The target is a TOBE domain-containing protein from Actinomycetota, or possibly one domain of it: MSVEHLGIGEVAQALGVSIDTLRRWERNGRLTFERQGNRRVLRVDELRRLLDDGRPRHVSSAPNHWAGTVVAVHVDGLMAQVELACGDVRVTALMTRDSAEELHLRPGRSATAVVSAAHVTVEVDAPAVAP

The starting binder is an antibody Fv: VH: DVQLQESGPSLVKPSQTLSLTCSVTGDTDSEDTWSWIRKFPGNRLEYMGYVFYGGLTYYNPSLKSRISITRDTSKNQYYLDLNSVTTEDTATYYCANLFKGYWGQGTLVTVSA VL: DIVLTQSPATLSVTPGNSVSLSCRASQSVFSELHWYQQKSHESPRLLIKAATESESGIPSRFSGSGSGTDFTLSINSVETEDFGMYFCQQSLGPLTTFGGGTKLEIK

The site lies near the target's N-terminus. Helices contribute Ile8, Gly9, Ile19, Asp20, Thr21, Arg23, Arg24 and Arg27, a loop adds Gly16 through Ser18, and a strand carries Arg39 and Arg40. Numbering runs sequentially along each chain. Antibody residues are always marked VH or VL, and unmarked residues are the target's.

Every structure and outcome here is a computed prediction, untested by experiment. Each variant is built on the best design so far, the incumbent, and compared with it.

What does VL E53T do in CDR-L2? Predicted affinity is essentially unchanged, so the incumbent stays. VL Glu53 only grazes Asn28, and the shorter threonine makes no lasting contact. In this pose there seems to be little to lose.

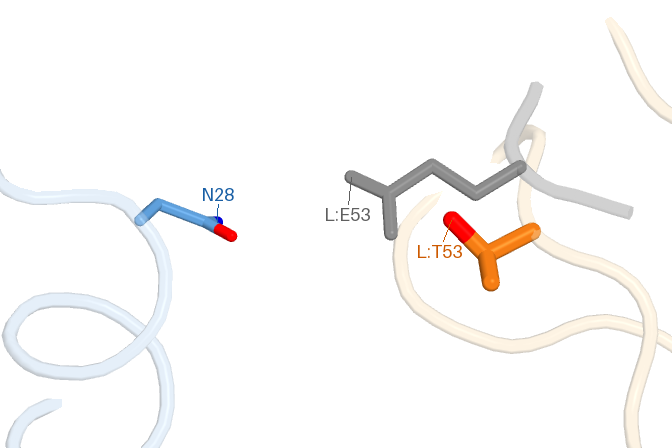
VL E53T beside Asn28, with the old side chain in gray, the new one in orange and target residues in blue. Throughout, dashed lines are the polar contacts of just the one model drawn; the text counts only contacts that most of the models share.

How does VL L92N fare in CDR-L3? The predicted effect is negative, and the mutation is dropped. VL Leu92 rests against Val17 while its backbone hydrogen-bonds to Ser18 and Thr21. The variant cannot be placed reliably on the target. Asparagine could in principle make the same backbone bonds, so leucine's side chain may help position the loop.

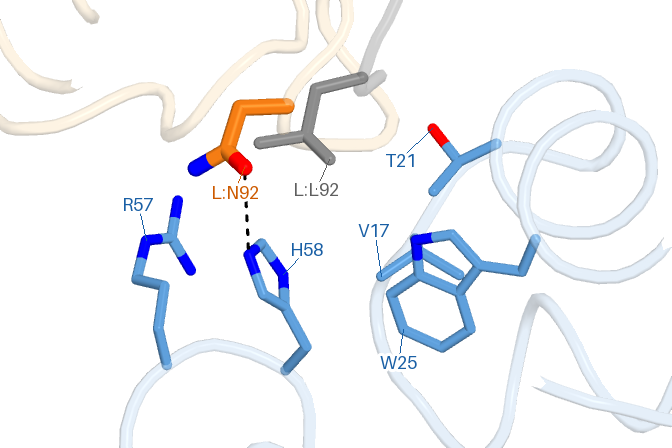
VL L92N with Val17, Thr21 and Trp25.

What about VH E31L/F99R together with VL G93R? Predicted affinity decreases sharply, and the incumbent stands. VH Glu31 forms a salt bridge with Arg40 and packs along Arg39 and Arg40. VH Phe99 lies against Asp20, Arg23, Arg24 and Arg27, while VL Gly93 skims the Gly16–Ser18 loop. No dependable pose emerges. Removing an acid and adding arginines plausibly suits this positive surface badly, but no single mutation can be blamed.

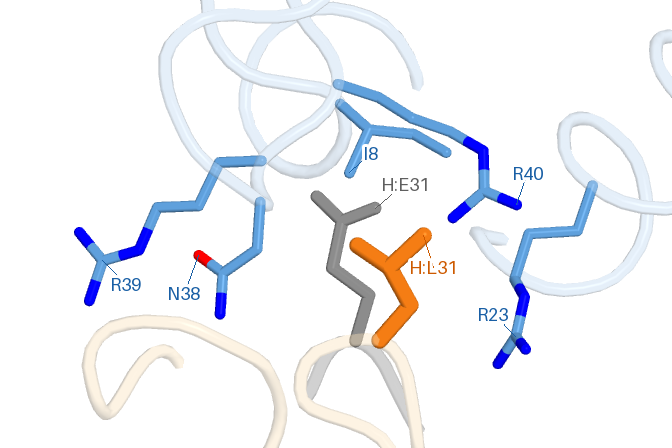
VH E31L with Arg23, Asn38, Arg39 and Arg40.

And VL G93V on its own? Predicted affinity increases, making this the new incumbent. Valine touches Gly16, Val17 and Ser18 as lightly as glycine did, but the pose shifts and neighboring VL Pro94 now packs against Ser18. Valine restricts the backbone more than glycine, so the benefit may come from shaping CDR-L3.

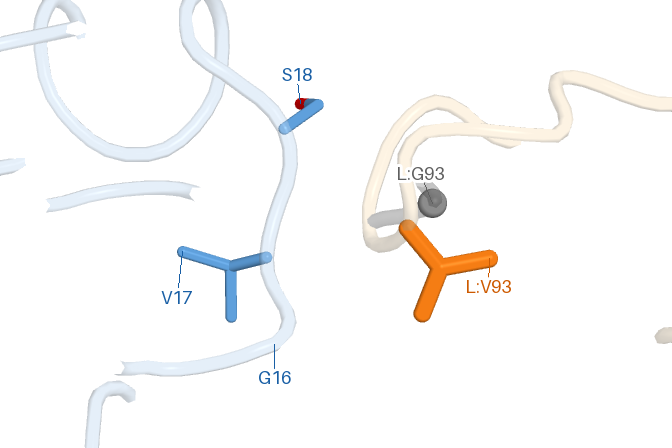
VL G93V alongside Gly16, Val17 and Ser18.

What happens with VL S31Y in CDR-L1? The predicted effect is neutral, and serine stays. Although the pose moves, neither residue holds a consistent contact with the target, so the added ring has no evident partner.

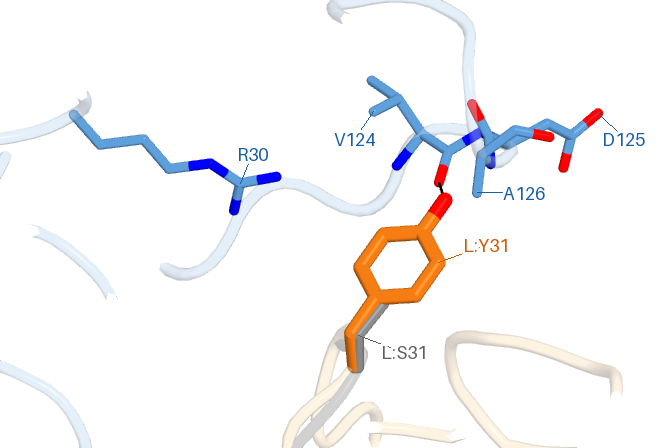
VL S31Y with Arg30, Val124, Asp125 and Ala126.

How does CDR-H2 respond to VH Y53H? Predicted affinity holds about level, leaving the incumbent in place. Histidine packs against Arg39 as tyrosine does. Either flat ring can apparently lie along the arginine.

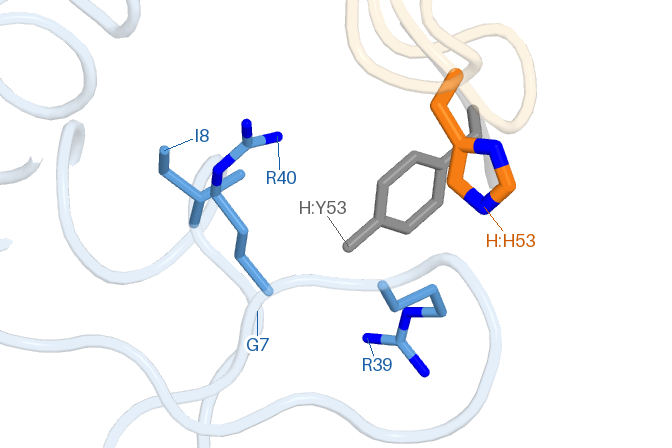
VH Y53H with Ile8, Arg39 and Arg40.

What about its neighbor, with VH F52D? Predicted affinity decreases, so phenylalanine is kept. VH Phe52 covers a nonpolar patch formed by Ile8, Gly9 and Ile19, whereas aspartate only brushes the latter two. In the shifted pose, VH Ser30 and VH Tyr53 find new hydrogen bonds, but VH Asp29 and VH Asp32 lose their salt bridges to Arg23, and VH Thr33 leaves Ile19. Even on an arginine-rich target, a small acid seems a poor cover for this patch.

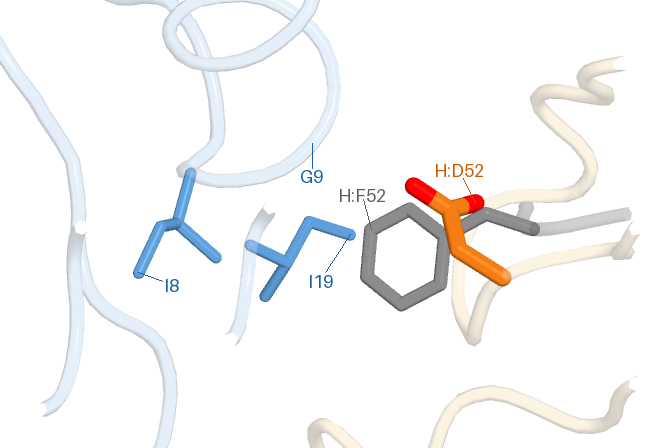
VH F52D facing Ile8, Gly9 and Ile19.

What comes of combining VH F52Y/L56I with VL P94L? The predicted effect is strongly negative, and none is retained. In the incumbent, VH Phe52 sits on its patch, VH Leu56 on Gly9, and VL Pro94 on Val17 and Ser18. The variant has no reliable pose, so contacts cannot explain the loss. An added hydroxyl, a relocated branch and a missing proline ring could each disturb a close fit.

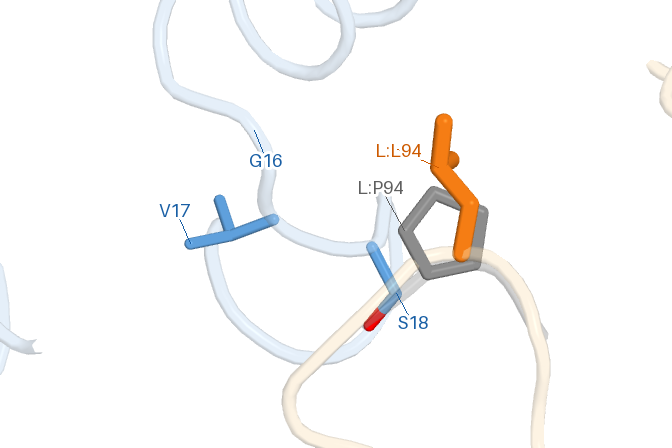
VL P94L with Gly16, Val17 and Ser18.

How does VH L56F do alongside VL A50G/L92E? Predicted affinity falls, and the incumbent remains. VH Phe56 extends beyond Gly9 to Glu10 and Gln13, and VL position 50 stays barely within reach of Arg24. VL Glu92, however, lacks leucine's backbone bonds to Ser18 and Thr21.

As the pose shifts, VH Thr33 gains a hydrogen bond to Asp20, but VL Pro94 trades Ser18 for Gly16, and VL Glu53 loses the salt bridge it has by now formed with Arg27. A loosened CDR-L3 is a plausible cause, though the mutations are not separated.

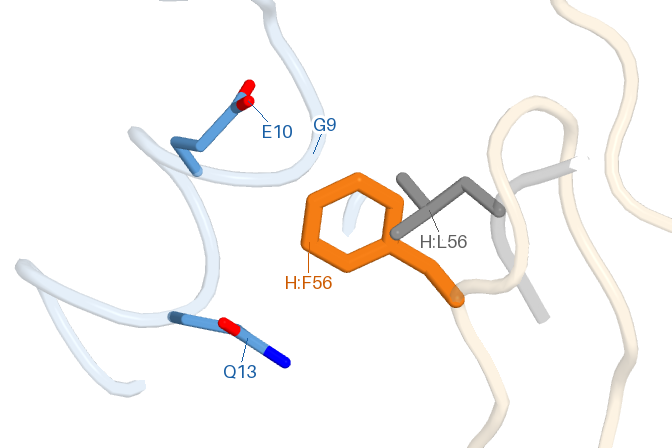
VH L56F with Gly9, Glu10 and Gln13.

What do VH S30P/Y58G and VL T96K do together? The predicted effect is positive, and all three enter the incumbent. VL Thr96 had no steady partner, but lysine reaches Asp20 and forms a salt bridge. VH Pro30 packs on Asn38, where serine made a hydrogen bond, and VH position 58 has no lasting contact before or after.

The pose adjusts, gaining the bond from VH Thr33 to Asp20 while losing VH Tyr50's packing on Ile19 and VL Glu53's bridge to Arg27. Pairing the acid among the target's arginines is an appealing explanation, but the credit belongs to the set.

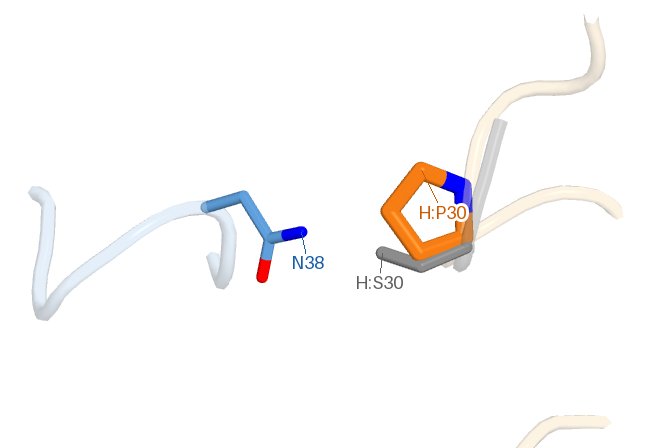
VH S30P next to Asn38.

Where do VH P30H/F52W and VL L92R lead? To a large decrease in predicted affinity, so they are discarded. Locally, little looks amiss. VH His30 packs on and hydrogen-bonds to Asn38, and VH Trp52 covers the same patch plus Glu10. VL Arg92 keeps the backbone bonds, though not leucine's contact with Asp76.

Elsewhere, salt bridges form to Arg40 and Arg27, but VH Thr33 loses both Ile19 and Asp20, and VH Glu31 loses its backbone bond to Arg23. The bulkier side chains may be nudging CDR-H1 out of place.

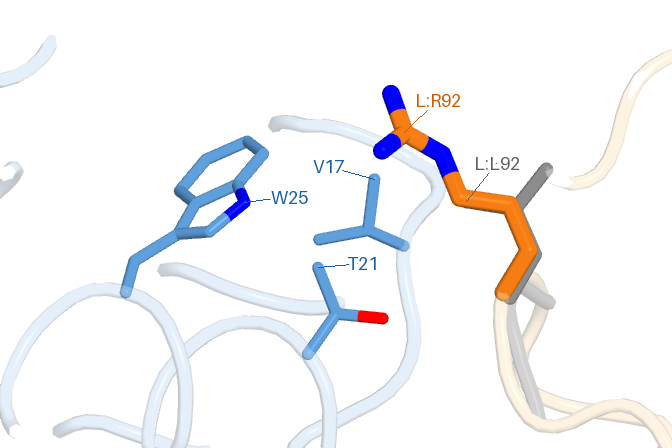
VL L92R with Val17, Thr21 and Trp25.

What does VH F99L change in CDR-H3? Predicted affinity stays about the same, and the incumbent keeps phenylalanine. Leucine still packs against Asp20, Arg23 and Arg24, giving up only Arg27. Nonpolar bulk against these side chains seems sufficient, with or without a ring.

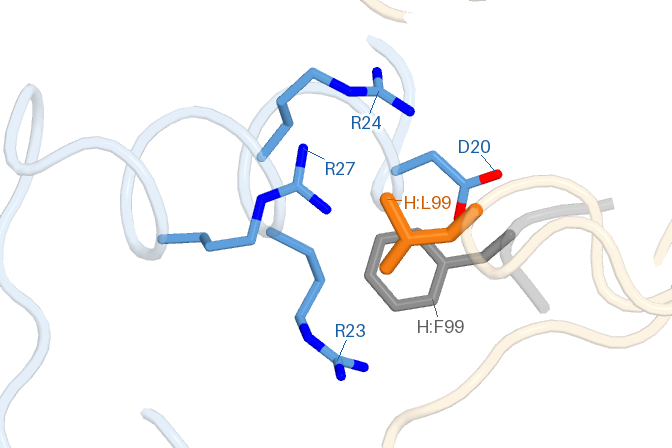
VH F99L among Asp20, Arg23, Arg24 and Arg27.

What about VH Y53E with VL F30I/K49T? Predicted affinity rises, and this variant becomes the incumbent. VH Glu53 keeps tyrosine's packing on Arg39 and replaces its hydrogen bond with a salt bridge. In the framework, VL Thr49 removes a positive charge that sat close to Arg27.

VL Ile30 gives up phenylalanine's contacts with His74 and Met79 through Gln81, and merely grazes Trp25 and Arg30. Meanwhile VH Pro30 moves from Asn38 to Arg39, and VL His34 packs on Arg24. Better charge matching probably contributes, although no mutation is tested alone.

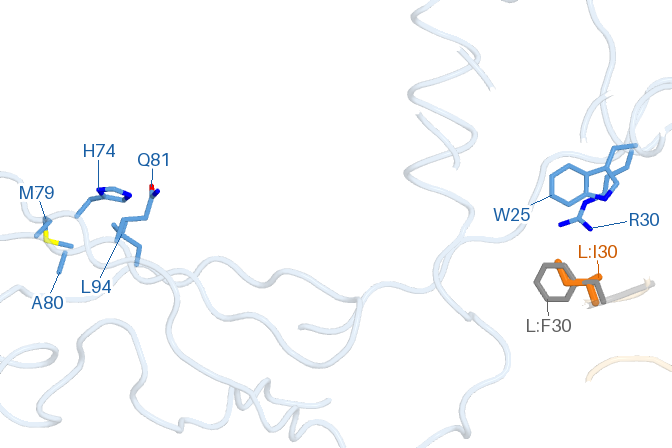
VL F30I with Trp25, Arg30, His74, Met79, Ala80 and Gln81.

How does VH E31P fare with VL I30V/P94G? The predicted effect is strongly negative, and the incumbent holds. VH Pro31 only brushes Asn38, forfeiting glutamate's packing, its salt bridge to Arg40 and its hydrogen bonds to Arg23 and Arg40. VL Val30 falls out of steady contact, and VL Gly94 barely reaches Val17 and Ser18, where proline packed. VH Asp29, VH Pro30 and VH Thr33 also lose contacts. CDR-H1 and CDR-L3 both appear weakened, in unknown proportion.

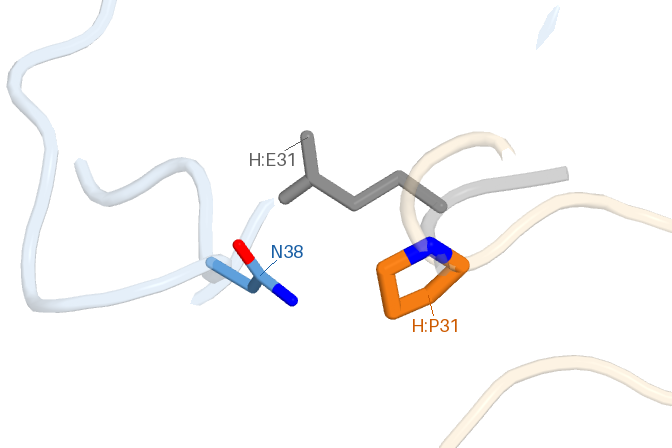
VH E31P near Asn38.

The best design overall carries VH S30P/Y53E/Y58G and VL F30I/K49T/G93V/T96K. Its predicted affinity is far higher than the starting design's, and its interface is modelled with confidence.

Its sequence is: VH: DVQLQESGPSLVKPSQTLSLTCSVTGDTDPEDTWSWIRKFPGNRLEYMGYVFEGGLTGYNPSLKSRISITRDTSKNQYYLDLNSVTTEDTATYYCANLFKGYWGQGTLVTVSA VL: DIVLTQSPATLSVTPGNSVSLSCRASQSVISELHWYQQKSHESPRLLITAATESESGIPSRFSGSGSGTDFTLSINSVETEDFGMYFCQQSLVPLKTFGGGTKLEIK

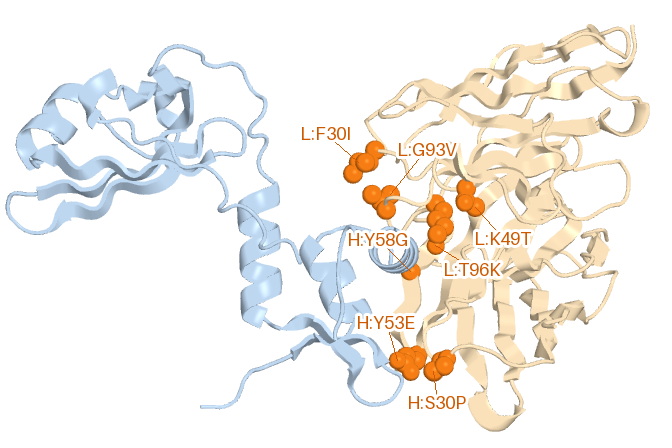
The whole final complex, with the target in pale blue, the binder in pale orange and side chains that differ from the start as orange spheres.

For this target, the predictions favor charges matched to individual partners. VH Asp29 and VH Asp32 pair with Arg23, VH Glu31 with Arg40, VH Glu53 with Arg39, VL Glu32 with Arg24, and VL Glu53 with Arg27. VL Lys96 supplies the opposite charge for Asp20, which also hydrogen-bonds to VH Thr33.

Between these pairs, they favor well-fitted nonpolar side chains: phenylalanine at VH 52 over Ile8, Gly9 and Ile19, and phenylalanine or leucine at VH 99. In CDR-L3 they favor VL Leu92, VL Val93 and VL Pro94, with the backbone of VL Ser91 and VL Leu92 bonded to Ser18 and Thr21.

They argue against an acid at VH 52 and polar replacements for VL Leu92. On evidence from combined mutations only, they also discourage replacing VH Glu31 or VL Pro94, or placing positive charge against the target's arginines.